# A minibinder against a pentapeptide repeat-containing protein

The target was a pentapeptide repeat-containing protein from a Bdellovibrionales bacterium.

Target sequence: MKKKSHGNLVFLEDHYSRNDFEDPSDYELYNNYEDIDDFNLYDDDYIVQELDLTGVNLHGANLVKADLSHSNIVAAEMRFSELEGANISCSHVNMSDLYGSNLKNSNLEFIEIRNSDLSYCNLHGANLEGALIVNSDFSCTDLRGANLYKVDATETKFQNAVFDEYSKLPFNKKKAEELGMIFINNDNMDNVS

Starting binder sequence: MLVKVKNKEEGEEIIKELKKTWTRVSGRMIEKAKEEDLDADEEELKEKYQKVWDELVEEVRSQ

This is the structural model for those sequences.
């Protein structure tokens, strides 16, 4: 746990994804100041337990499987970010632009999302259980297989969001279609797109 | 507290930078609302998003 002297910023994992990190054991070494990885990942101010990504520009960033849990993401530019498998649980996303981002299979449990644009995001298989979503745009999202059990959504657009029989919605299918969501039937062997 | 600052100078710099992003995000949301509903009240939406902004500024300046 590197709470005091380190930032736990895992916001530019793109550096490590594109670089040849070598043996994972080397990468994880330890523990001391090896824990305080010199390569951005664990610099003092970047490695905190709770991340503050206020105002960051992460347009197109590679954040696959990043740990952004318990983070404050305020007024961030994150369009077209790669967040597949990322953990953003218990975070606050406010006034942020995530348009077109890939959140497939991400963990968004208990996330709070306010005043933000998540339209055109891929949320296939994402876990949003218990999320609070206020005044945000989820239009044209892919919610197939997503878990929205106990989601509380107010003033939020779902127009043209797609869902399937594996989606766990906080309302029934009829209500979903009244909100403009589109049911995709996977049993059809797929003459569908 | 969602936005942490070390001092007043940092707070004002952050407010200035965040305003750029919020202007873009809220502007896109207003444009989409107008495309979806020709009767959308643009001034009401602007007031709503101004209130969101004012709350952030107060949070930052109250530190």
């Amino acid at each position: 746990m590197k709470k005091k002297s380190h930032g736990n910023l895992v916001f530019l994992e793109d550096h490590y994804s594109r670089n040849d990190f070598e043996d994972p054991s080397d990468y994880e070494l330890y523990n001391n100041y090896e824990d305080i990885d010199d390569f951005n990942l664990y610099d003092d101010d970047y490695i905190v337990q709770e991340l503050d990504l206020t105002g960051v520009n992460l347009h197109g960033a590679n954040l696959v499987k990043a740990d952004l849990s318990h983070s404050n993401i305020v007024a961030a530019e994150m369009r077209f970010s790669e967040l597949e498998g990322a953990n953003i649980s218990c975070s606050h996303v406010n006034m942020s632009d995530l348009y077109g981002s890939n959140l497939k299979n991400s963990n968004l449990e208990f996330i709070e999302i306010r005043n933000s644009d998540l339209s055109y995001c891929n949320l296939h298989g994402a876990n949003l259980e218990g999320a609070l979503i206020v005044n945000s745009d989820f239009s044209c999202t892919d919610l197939r297989g997503a878990n929205l059990y106990k989601v509380d959504a107010t003033e939020t657009k779902f127009q043209n969001a797609v869902f399937d029989e594996y989606s766990k919605l906080p309302f029934n299918k009829k209500k979903a279609e009244e909100l403009g969501m589109i049911f995709i039937n996977n049993d059809n062997m797929d003459n569908v797109s | 507290m969602l936005v942490k600052v070390k001092n007043k100078e940092e707070g004002e710099e952050i407010i200035k930078e965040l305003k750029k992003t919020w202007t873009r995000v809220s502007g896109r949301m207003i444009e989409k609302a107008k495309e979806e509903d020709l009767d959308a009240d643009e001034e009401e939406l602007k007031e709503k998003y101004q209130k969101v902004w004012d709350e952030l500024v107060e949070e930052v300046r109250s530190q």

Nothing was measured experimentally: all structures and effects on binding were computational predictions.

## The N-terminal loop and the two helices

The first mutant combined V3N, in the binder's N-terminal loop, with M29Y, in helix 1, and ranked far worse than the starting design. V3 had rested against target T54 and V74, while M29 had only grazed target N115. The mutant could not be placed reliably on the target. A polar amide may have suited the V3 site poorly, but the bulkier tyrosine could also have been responsible.

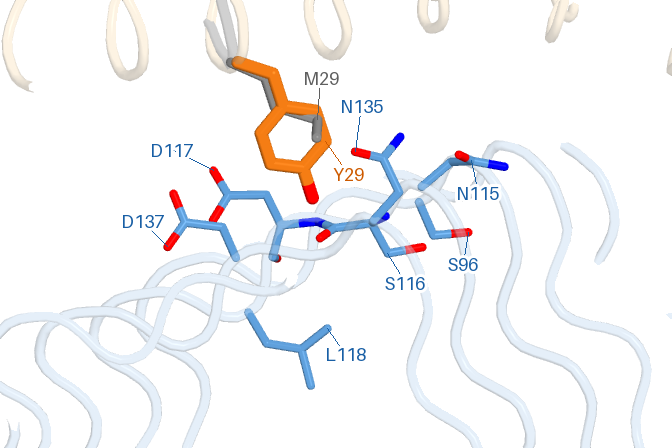
M29Y near target N115, D117 and D137, with the mutant laid onto the earlier pose (old side chain gray, new side chain orange, target residues blue). Dashes in these pictures mark polar contacts in a single prediction; the text counts only contacts that most of the models share.

Pairing A33V in helix 1 with L56Y in helix 2 gave a mutant that scored far below the start. A33 had lain just within reach of target K157, and L56 had packed against target M95. Both mutations added bulk, so crowding was plausible, although the model gave no dependable pose in which to check this.

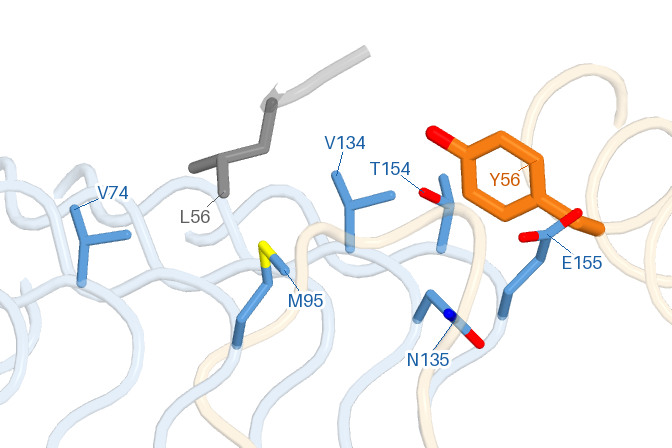
L56Y, superimposed on the earlier pose, with target V74, M95 and N135.

## Helix 1 and the target's aspartates

K32R, in helix 1, made the binder far more likely to bind, by the model. The lysine had formed salt bridges with target D117 and D137 and a hydrogen bond to target S119. Arginine kept the links to D137 and S119 and, although it lacked the D117 bridge here, added packing against target D137 and S139. Its broad, flat guanidinium group probably fitted this acidic, polar surface better than lysine's small amino group. Elsewhere, binder R24 gained a salt bridge to target D97, while binder T21 lost its packing on target E77. K32R was carried forward.

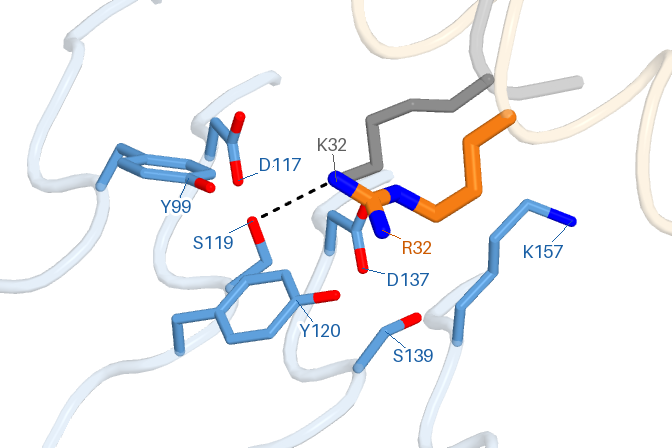
K32R among target D117, S119, D137 and S139.

Shortening a side chain in the same helix with V25A produced a mutant that ranked worse than the best design so far. Alanine still touched target D97, as valine had. However, binder M29 settled against target S116 and D117, and binder R32 stopped packing on target D137. Valine's bulk may therefore have helped set how the helix lay across the target.

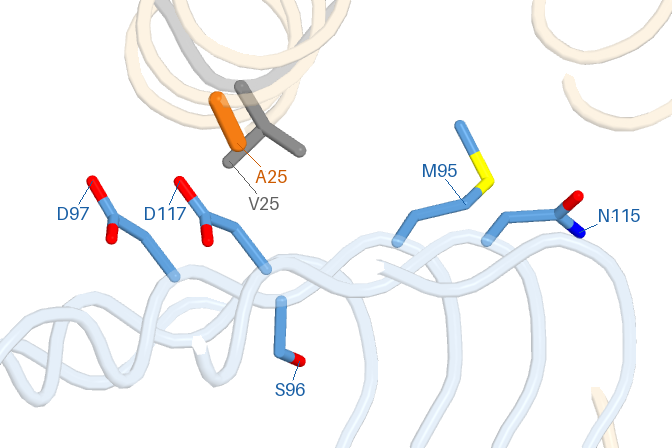
V25A beside target M95, S96 and D97.

The mutant carrying L2R in the N-terminal loop and R28K in helix 1 scored below the best design so far. Position 2 kept its backbone hydrogen bond to target N72. R28 had bridged to target D97 and D117 and leaned on target Y99, and of these contacts lysine preserved only the D97 bridge. Binder T21 regained contact with target E77. The losses at position 28 offered the likelier explanation, though the mutations were not tested apart.

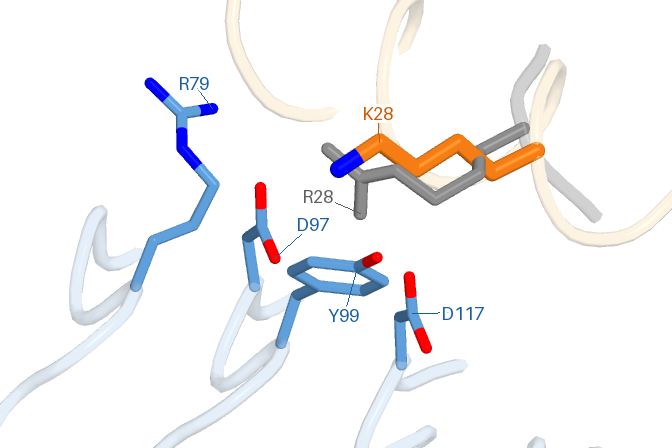
R28K with target R79, D97, Y99 and D117.

## Along helix 1 and back to the N-terminal loop

With W22Q and E36Y, both in helix 1, the binder was far less likely to bind, by the model. W22 had covered target M95 and N115, while E36 had formed a salt bridge with target K157 and packed against target Q159. No trustworthy arrangement of the complex emerged. Removing either the large aromatic surface or the complementary charge could have caused the decline.

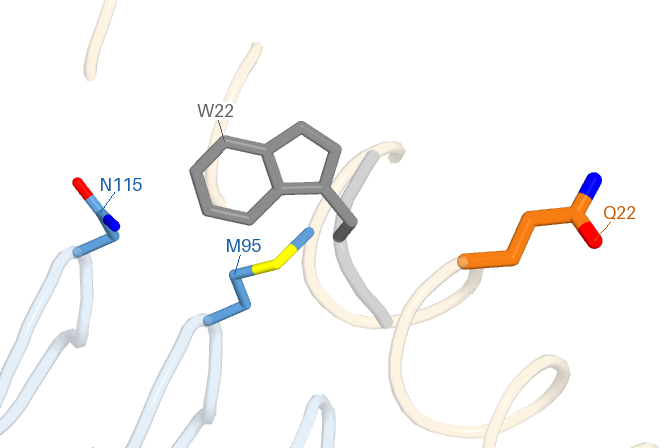
W22Q, overlaid on the earlier pose, next to target M95 and N115.

V3F in the loop, together with R24Y in helix 1, ranked far worse than the best design so far. Phenylalanine retained valine's contacts with target T54 and V74. Tyrosine replaced a like-charge approach to target R79 with a hydrogen bond, but gave up arginine's salt bridges to target E77 and D97. Those bridges may have been worth more than the relief from repulsion, although a cost from V3F could not be excluded.

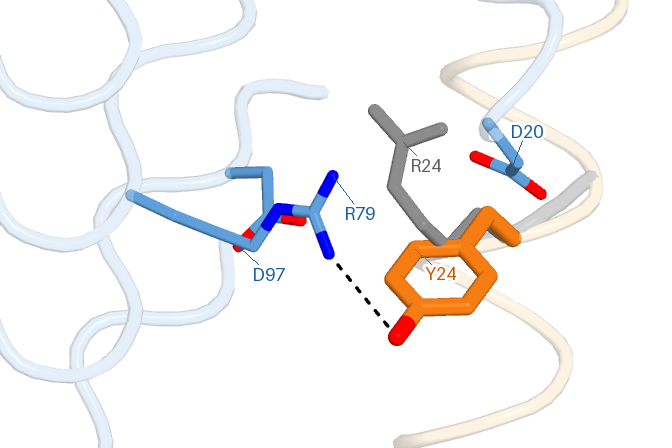
R24Y with target D20, R79 and D97, the old binder laid onto the new pose.

The combination of L2N in the loop and K34I in helix 1 scored above the best design so far. Asparagine kept the backbone hydrogen bond to target N72, and neither residue at position 34 made lasting contact with the target. The only gain was packing of binder M29 against target D117, so the contacts did not clearly explain the improvement. Both mutations were retained alongside K32R.

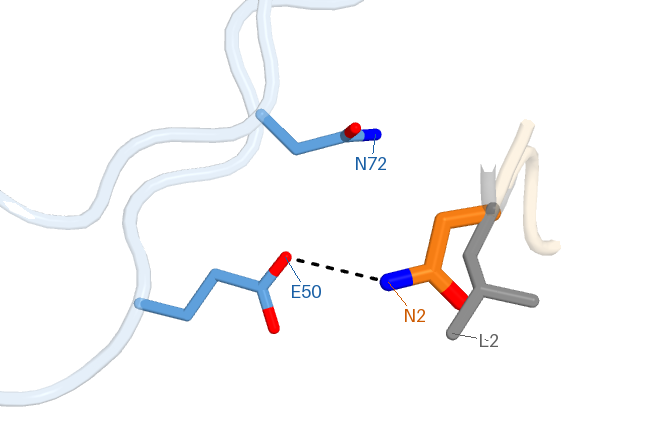
L2N near target E50 and N72.

## The middle of helix 1

M29L, accompanied by the reversion R32K, ranked far worse than this updated design. M29 had packed against target D117 and D137, and R32 had formed salt bridges with those aspartates and a hydrogen bond to target S119. Leucine and lysine made only glancing contacts. The result agreed with the earlier preference for arginine. Because lysine had formed salt bridges in the starting design, however, the branched leucine may also have disturbed the local fit.

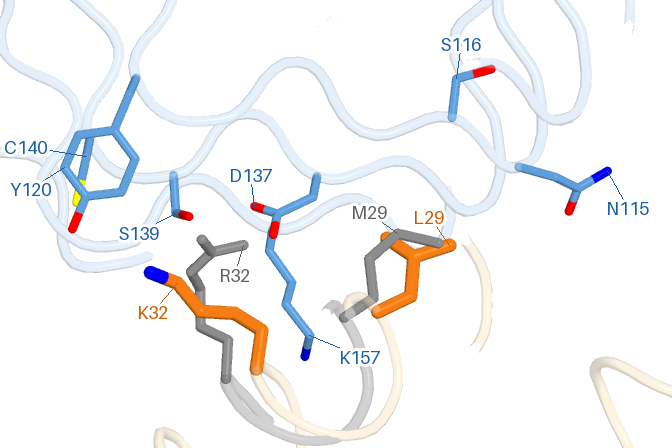
R32K and M29L with target N115, S116, Y120, D137 and S139.

The single mutation T23D left the binder less likely to bind, by the model. Neither threonine nor aspartate engaged the target steadily, so the contacts offered no explanation. Aspartate is generally unfavorable in the middle of a helix, and an extra negative charge may also have been unhelpful near an acidic target surface.

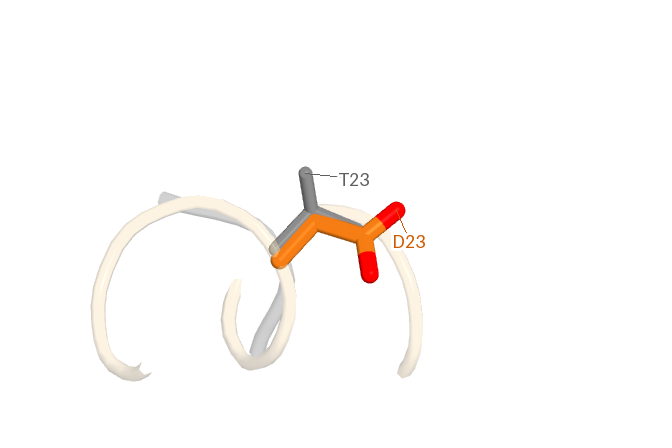
T23D on the binder, with no target residue close enough to be drawn.

V25A was then tried again, now in the presence of L2N and K34I, and scored far below the best design so far. This time alanine scarcely reached target D97, against which valine had packed. Since the mutation had been made alone in both backgrounds, a methyl group appeared too small for this site, despite alanine's general suitability for helices.

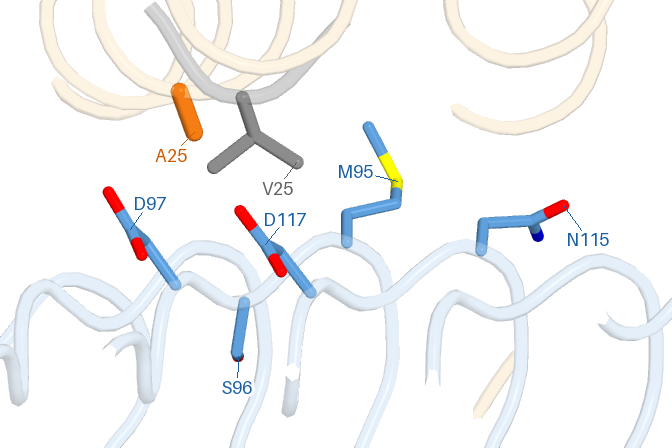
V25A in the design containing N2 and I34, with target D97, N115 and D117.

## Charged contacts and their flanks

A mutant with R32L in helix 1 and L56F in helix 2 ranked far worse than the best design so far. Leucine could supply neither arginine's salt bridges to target D117 and D137 nor its hydrogen bond to target S119. Phenylalanine introduced a rigid ring where L56 had met target M95. The position of the binder became uncertain, and the two effects could not be separated.

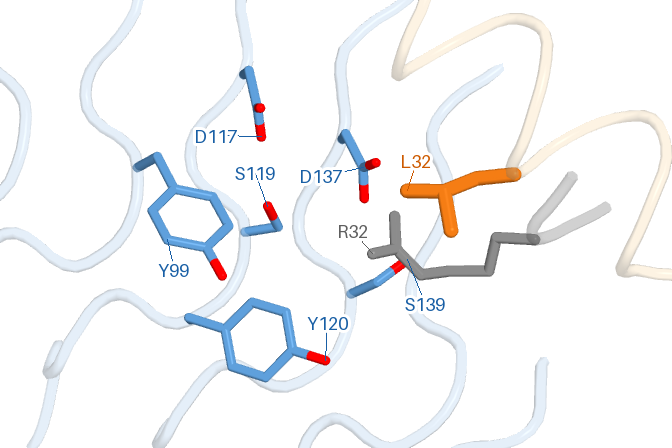
R32L with target D117, S119, D137 and S139.

Introducing N2F in the loop and E36R toward the end of helix 1 made binding far less likely, by the model. Position 2 lost its backbone hydrogen bond to target N72. Position 36 exchanged its salt bridge with target K157 for one with target D137 and a hydrogen bond to target S119, previously partners of binder R32. The whole binder shifted, separating its V3, L18 and W22 from target T54, A75 and N115, respectively. The reversed charge may have drawn the helix out of register, forming new polar contacts at the expense of established packing.

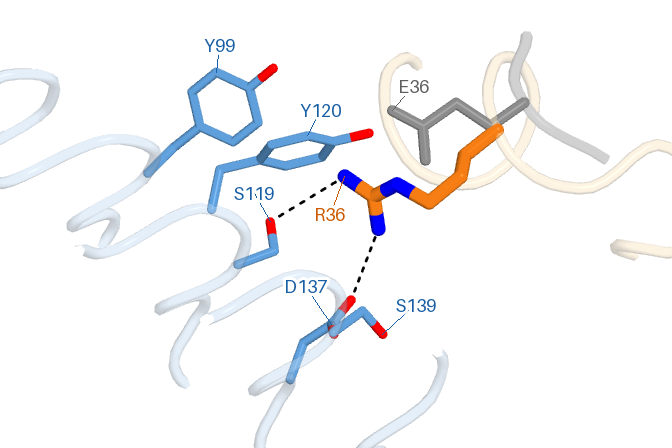
E36R with target S119, Y120 and D137, the old binder superimposed on the new pose.

## The periphery and the patch around target M95

I14L in helix 1 and L38E in the loop between the helices together ranked better than the best design so far. Leucine at position 14 reached target T54, whereas isoleucine had made no persistent contact, and binder M29 gained packing against target N115. Position 38 had no steady partner on the target before or after. The new packing may have helped, as may a more polar loop, but neither mutation was isolated. Both were carried forward.

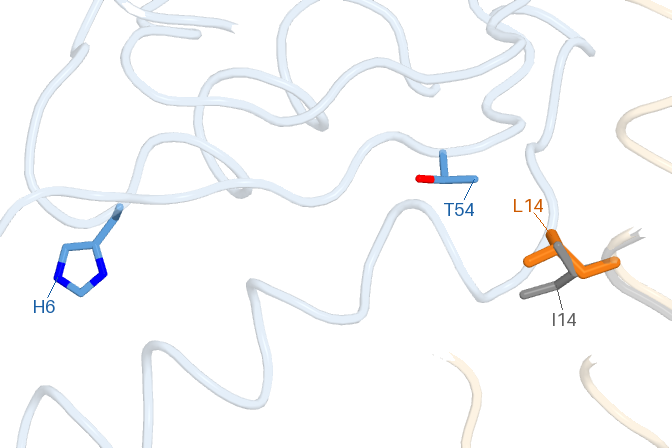
I14L beside target H6 and T54.

The mutant combining M1K at the N-terminus with E36R scored below that design. M1 had made a backbone hydrogen bond to target N72 and packed against target N94 and M95, whereas lysine only brushed target N72 and H92. R36 formed a hydrogen bond to target S139 in place of glutamate's contacts with target K157 and Q159. Binder M29 and R32 also ceased packing on target D137. Each mutation thus removed a plausibly useful interaction.

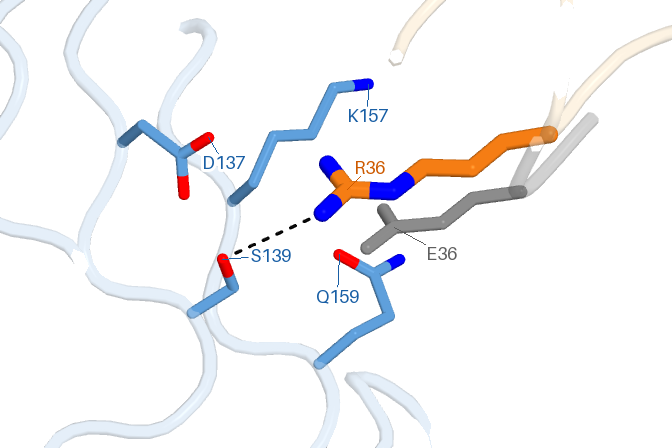
E36R among target D137, S139, K157 and Q159.

Placing tyrosine in both helices, through W22Y and L56Y, gave a mutant that ranked far worse than the best design so far. Y22 kept tryptophan's contact with target M95 but lost target N115, while Y56 stayed on M95 and also reached target V74. Binder M1 lost both its hydrogen bond to target N72 and its packing on M95. The side chains around this target methionine probably depended on fitting one another as well as the target.

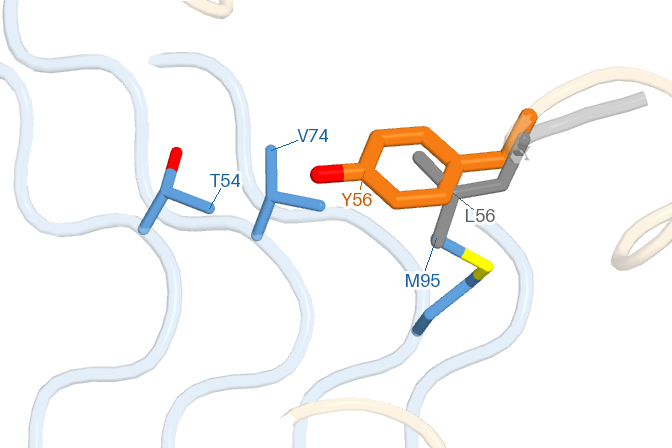
L56Y with target T54, V74 and M95.

## The interface as a whole

The best design overall carried L2N, I14L, K32R, K34I and L38E. It ranked far better than the start, and its interface was predicted with confidence.

Final binder sequence: MNVKVKNKEEGEELIKELKKTWTRVSGRMIERAIEEDEDADEEELKEKYQKVWDELVEEVRSQ

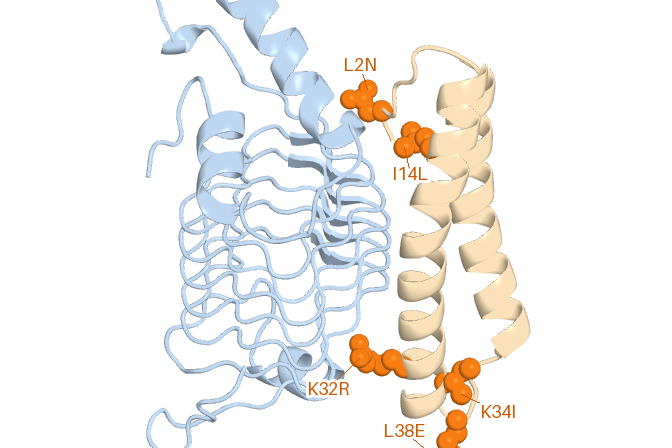
The final complex, with the target in pale blue, the binder in pale orange and the side chains that differ from the start as orange spheres.

The predictions favored a helix presenting arginines to the target's acidic residues: binder R24 to E77 and D97, R28 to D97 and D117, and R32 to D137. The evidence was clearest at position 32, where arginine was compared with lysine in isolation. Where the target turned basic, at K157, the favored designs kept an acidic E36. Between these charges, binder position 25 did better with valine than alanine, and the flexible M29 lay across target N115, D117 and D137.

The predictions also favored closely fitted nonpolar side chains, with binder M1, W22, V52, W53 and L56 around target M95, and binder V3, L14 and L18 against target T54. Of these, L18, V52 and W53 were never varied. Binder position 2 held target N72 through its backbone, a bond compatible with several side chains.

By the model, the clearest changes to avoid were alanine at binder position 25, aspartate at 23 and giving up arginine at 32. Aromatic rings at 56, a positive charge at 36 and replacements of binder M1, V3, W22, R24, R28 or M29 were also disfavored, though each was seen only alongside another mutation.